Scientist: Which surface of the urease accessory protein UreE, from Eubacteriales, does this 89-residue minibinder cover?

The target is: MIVERVLYNIKDIDLEKLEVDFVDIEWYEVQKKILRKLSSNGIEVGIRNSNGEALKEGDVLWQEGNKVLVVRIPYCDCIVLKPQNMYEMGKTCYEMGNRHAPLFIDGDELMTPYDEPLMQALIKCGLSPYKKSCKLTTPLGGNLHGYSHSHSH

The starting binder is: MEEIVEEIMEEQWAVAKRAMALASDSSASDEIFLEAARIVYGFSQIYFEVMRRLERSSSLEGKERILEELREVREEYRRRLEELERRSQ

Colleague: Two binder helices lie across a target helix, the neighbouring strands and nearby loops. All structures and binding outcomes here are computed, not measured.

Scientist: What does A37F do in helix 2?

Colleague: Predicted affinity decreases sharply. Binder Ala37 only grazes target Leu103, Ile105 and Leu144, and with phenylalanine there is no reliable placement of the binder. The ring may need more room than this hydrophobic patch offers.

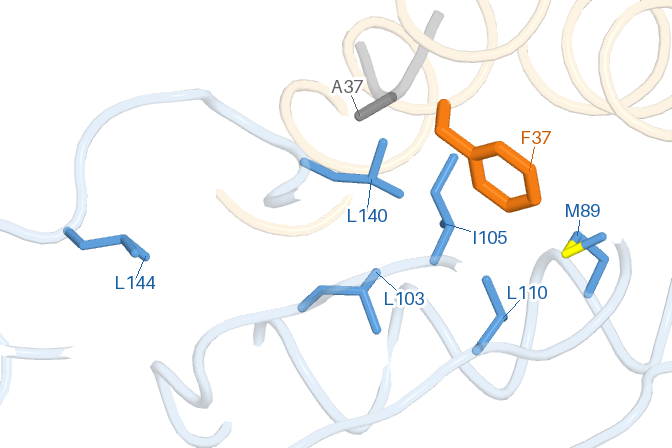
A37F near target Leu103, Ile105 and Leu144, with the old side chain gray, the new one orange and target residues blue. Only one of the repeated predictions is pictured each time, with dashes for its possible hydrogen bonds; the text goes by what most predictions agree on, which may be fewer bonds.

Scientist: And S44I, further along that helix?

Colleague: The variant is far less likely to bind, by the model. Binder Ser44 rests against target Cys93, whereas the variant finds no convincing fit. A bulkier, branched side chain probably crowds the target helix.

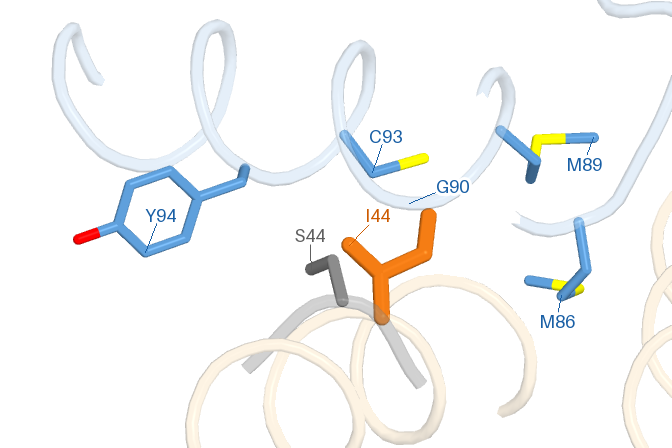
S44I overlaid on the parent's pose, near target Gly90 and Cys93.

Scientist: What about F48R?

Colleague: It is expected to reduce affinity greatly. Binder Phe48 lies against target Lys91 and Tyr94, and arginine leaves the docking uncertain. Plausibly it sacrifices aromatic packing while bringing positive charge beside the lysine.

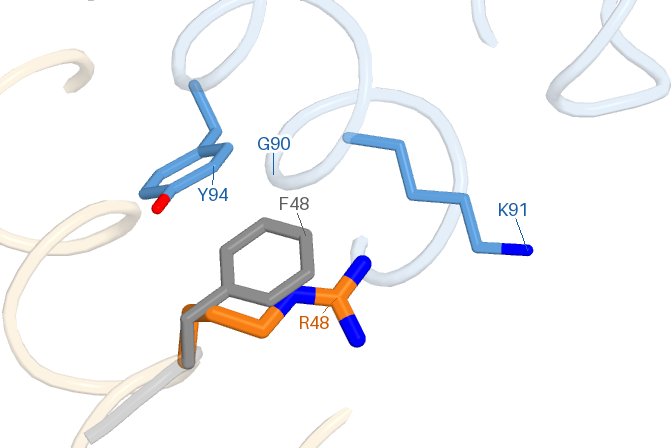
F48R overlaid on the parent's pose, near target Lys91 and Tyr94.

Scientist: How does M20N fare in helix 1?

Colleague: It is far inferior by the score. Binder Met20 contacts target Met89, Ile105, Asp108 and Leu110; the variant has no dependable pose. Short, polar asparagine seems poorly suited to this mostly greasy patch.

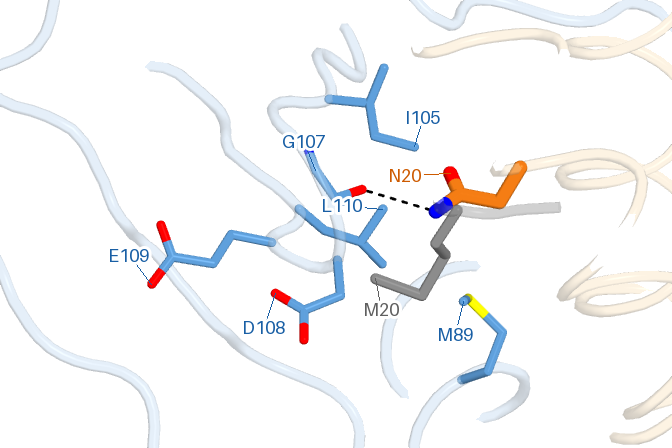
M20N beside target Met89, Ile105, Asp108 and Leu110.

Scientist: And L34Q in helix 2?

Colleague: Predicted affinity increases, so this variant becomes the parent. Binder Leu34 sits against target Leu140, which glutamine only brushes. A polar group may suit this loop-facing position, but the contacts don't explain the gain.

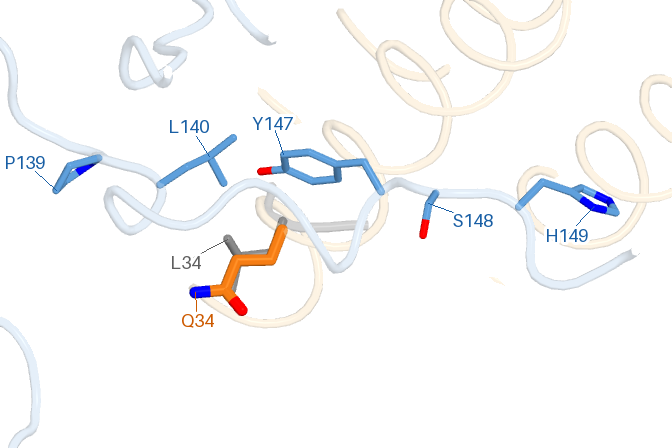
L34Q beside target Pro139 and Leu140.

Scientist: What does A16S+Y41E do to that parent?

Colleague: The pair is expected to reduce affinity. Binder residue 16 skims target Met86 either way. Binder Tyr41 meets target Cys93, Gly97 and Tyr147, whereas glutamate meets Leu103 instead. Exchanging a broad ring for a charge is the likelier cost, though neither mutation is isolated.

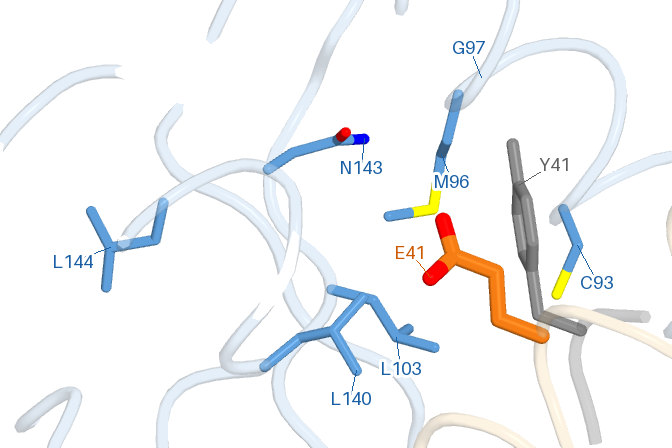
Y41E near target Cys93, Gly97 and Leu103.

Scientist: And E6V, early in helix 1?

Colleague: Predicted affinity decreases. Binder Glu6 lightly touches target Tyr87, while valine makes no lasting contact; elsewhere, binder Phe33 gains target Gly141. These shifts explain little, although valine's lower preference for helices could matter.

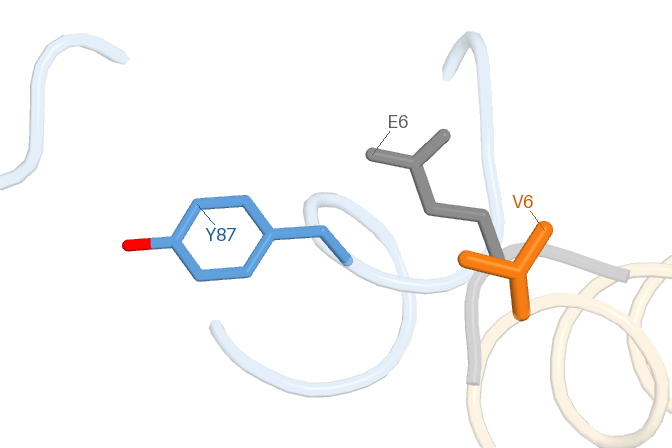
E6V near target Tyr87.

Scientist: How about M20L?

Colleague: It is inferior by the score. In this parent, binder Met20 reaches target Met89, Ile105 and Asp108, but leucine keeps only Ile105. Binder Ala23 loses Ile105, though binder Arg52 gains a hydrogen bond to target Tyr94. Since asparagine also fares poorly, methionine's reach and flexibility may matter alongside its hydrophobicity.

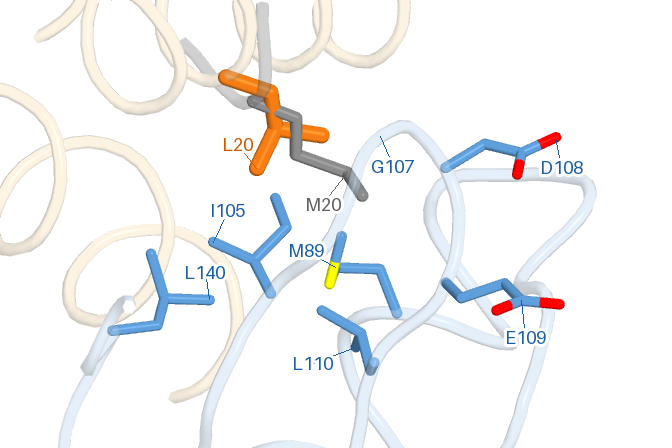
M20L beside target Met89, Ile105 and Asp108.

Scientist: What happens with M20L+S24Y?

Colleague: Predicted affinity decreases steeply, and the binder sits differently. Binder Ser24's hydrogen bond to the target Gly107 backbone disappears. Tyrosine instead bonds to the target Pro83 backbone and lies against Gln84, Asn85, Met86 and Met89, while binder Leu20 meets target Met86 and Met89. Because M20L alone costs less, the tyrosine probably adds harm by not fitting serine's place.

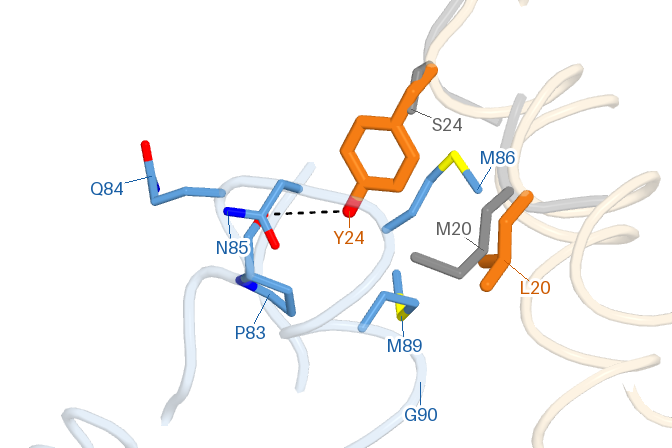
M20L+S24Y near target Pro83, Met86 and Met89, with the old binder overlaid on the new pose.

Scientist: And M20L+F48E?

Colleague: By the model, it is much less likely to bind. In the parent, binder Met20 contacts target Met89, Ile105 and Asp108, and binder Phe48 covers target Gly90, Lys91 and Tyr94. The variant cannot be placed with confidence, although M20L alone can, which again suggests that charge is a poor substitute for that ring.

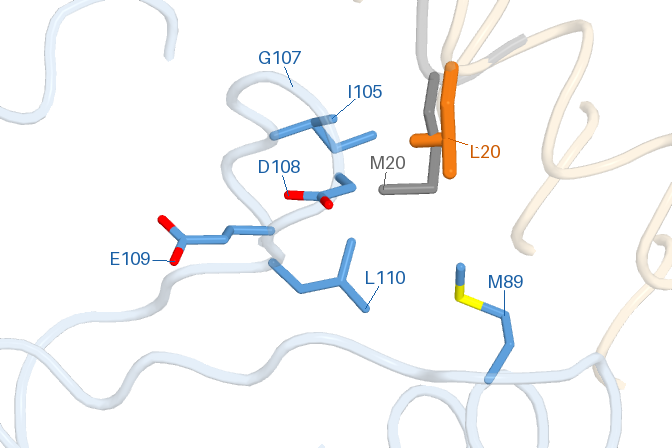
M20L near target Met89 and Ile105, with the variant overlaid on the parent's pose.

Scientist: What about S44G+V50R, both in helix 2?

Colleague: It is superior by the score and becomes the parent, retaining L34Q. Binder Ser44 presses on target Gly90 and Cys93, whereas glycine only grazes them and Met86. Binder residue 50 has no stable target contact before or after.

Elsewhere, binder Ala16 gains target Met86, binder Met20 trades target Ile105 for Leu110, and binder Tyr41 gains a hydrogen bond to the target Met96 backbone. Binder Met9 loses target Tyr87, and binder Gln45 loses its bond to the target Cys93 backbone. Glycine may let the helices settle closer, consistent with the isoleucine result, but V50R could also contribute.

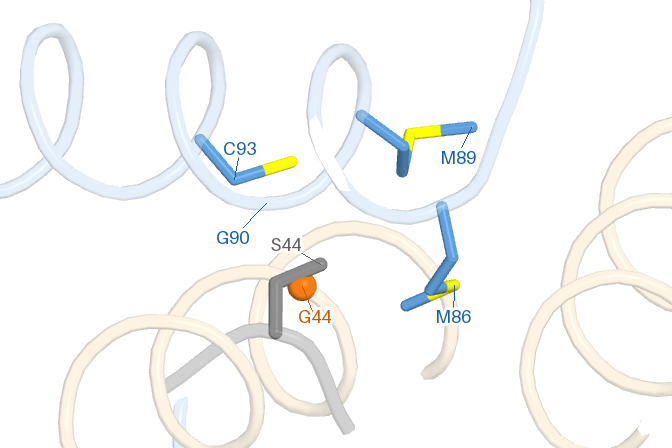
S44G facing target Met86, Gly90 and Cys93.

Scientist: How does M9K+Y41K compare?

Colleague: It is expected to reduce affinity substantially. Binder Met9 leans on target Met86, which lysine hardly reaches. Binder Tyr41 nestles among target Cys93, Met96, Gly97 and Leu103, hydrogen-bonding to the backbones of Met96, Gly97 and Ala101; lysine merely brushes Cys93 and Leu140. Neighbouring contacts rearrange too. Both mutations put charge against largely nonpolar surface, so either could be responsible.

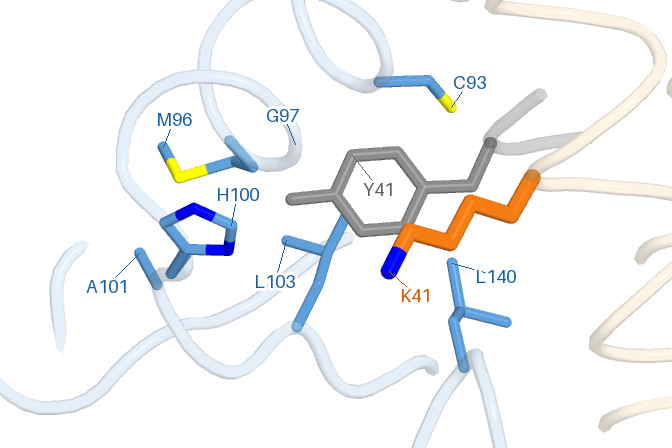
Y41K near target Cys93, Met96, Gly97 and Ala101.

Scientist: And D30F, near the start of helix 2?

Colleague: Predicted affinity is essentially unchanged, and the parent stays. Binder Asp30 forms a salt bridge with target Lys56, while phenylalanine lies against target Gln31, Ala54 and Pro139. Binder Met20 and Val40 also gain target Ile105 and Leu103, respectively. The added packing may offset the lost charge pair.

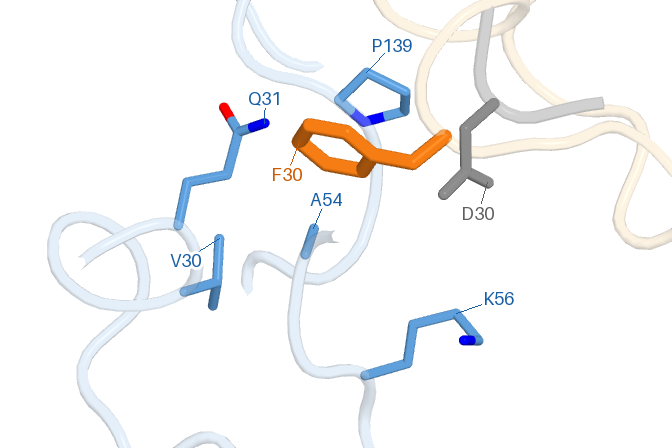
D30F among target Gln31, Ala54, Lys56 and Pro139.

Scientist: What does F33Q do, a turn along?

Colleague: It is expected to enhance affinity and is carried forward. Both side chains rest on target Pro139, and binder Met20 loses target Leu110, so the contacts offer no clear reason. Evidently this loop contact can form without an aromatic ring.

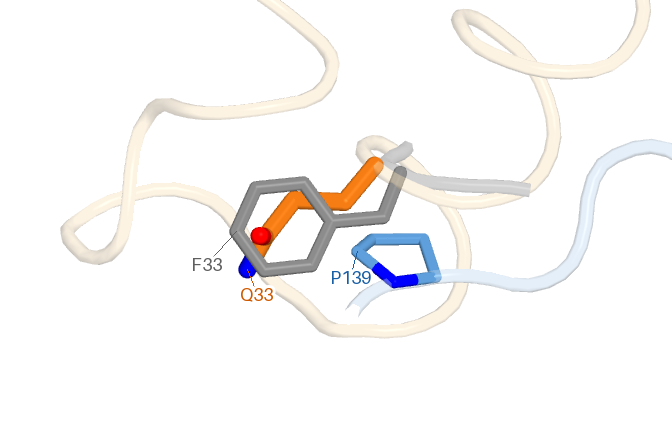
F33Q beside target Pro139.

Scientist: And F48Y+E49Q?

Colleague: It is about as likely to bind, by the model, so the parent is kept. Tyrosine preserves binder Phe48's contacts with target Tyr87, Gly90, Lys91 and Tyr94. Binder residue 49 loses a faint touch on Tyr94, and binder Gln34 gains a hydrogen bond to the target Leu140 backbone. Either ring appears acceptable.

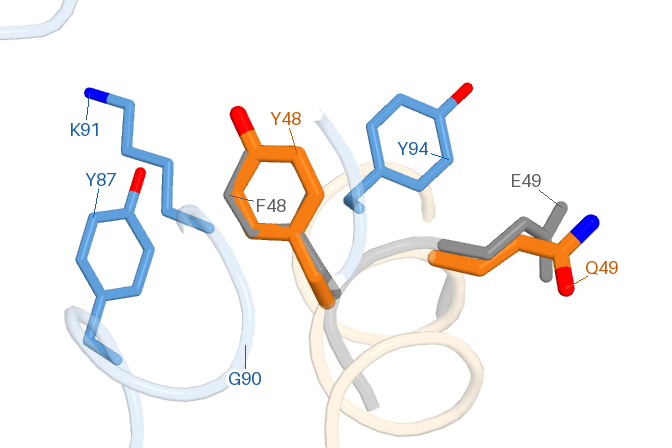
F48Y+E49Q near target Tyr87, Gly90, Lys91 and Tyr94.

Scientist: What about W13S+F48L?

Colleague: It is far inferior by the score. Binder Trp13 spans target Pro83, Gln84, Asn85, Met86 and Met89, whereas serine offers just a hydrogen bond to the Met86 backbone. Leucine keeps binder Phe48's partners. Among other shifts, binder Tyr41 loses its bond to target Met96. Losing tryptophan's broad face is the likelier cause, though the mutations aren't separated.

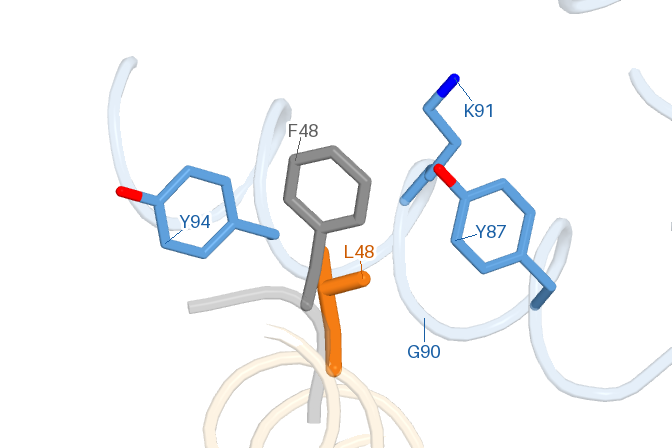
F48L beside target Tyr87, Gly90, Lys91 and Tyr94.

Scientist: Which design comes out best overall?

Colleague: The one carrying F33Q+L34Q+S44G+V50R, which the model finds far more likely to bind than the start, with a confidently predicted interface.

Its sequence is: MEEIVEEIMEEQWAVAKRAMALASDSSASDEIQQEAARIVYGFGQIYFERMRRLERSSSLEGKERILEELREVREEYRRRLEELERRSQ

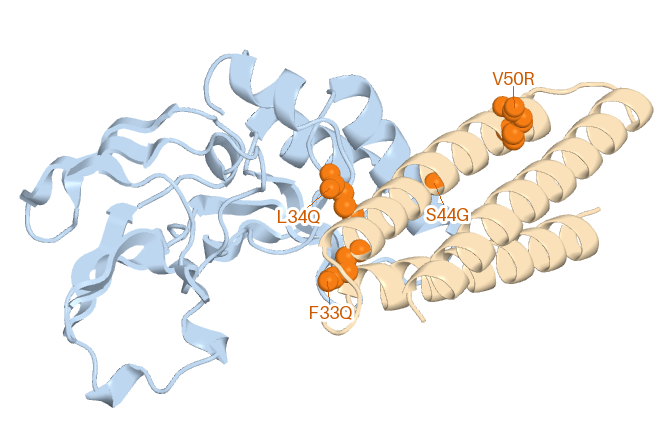
The final complex, with the target pale blue, the binder pale orange and side chains that differ from the start as orange spheres.

Scientist: So what does this target want from a binder?

Colleague: The predictions favor broad hydrophobic coverage of the target helix from Met86 to Gly97 and the adjoining strands. On binder helix 1, that means a large aromatic like Trp13, flexible Met20, and small Ser24 bonding to the target backbone. On helix 2, it means Tyr41 for packing and backbone hydrogen bonds, phenylalanine or tyrosine at 48, and small residues at 37 and 44. The evidence for positions 13 and 41, and for Gly44 with Arg50, comes from paired mutations.

Facing the target loop at Pro139 and Leu140, the predictions favor glutamine at binder positions 33 and 34, while position 30 accepts either a salt bridge or aromatic packing. They disfavor bulk at 24, 37 and 44, shorter replacements for Met20, valine at 6, and charge at 48 and probably 41.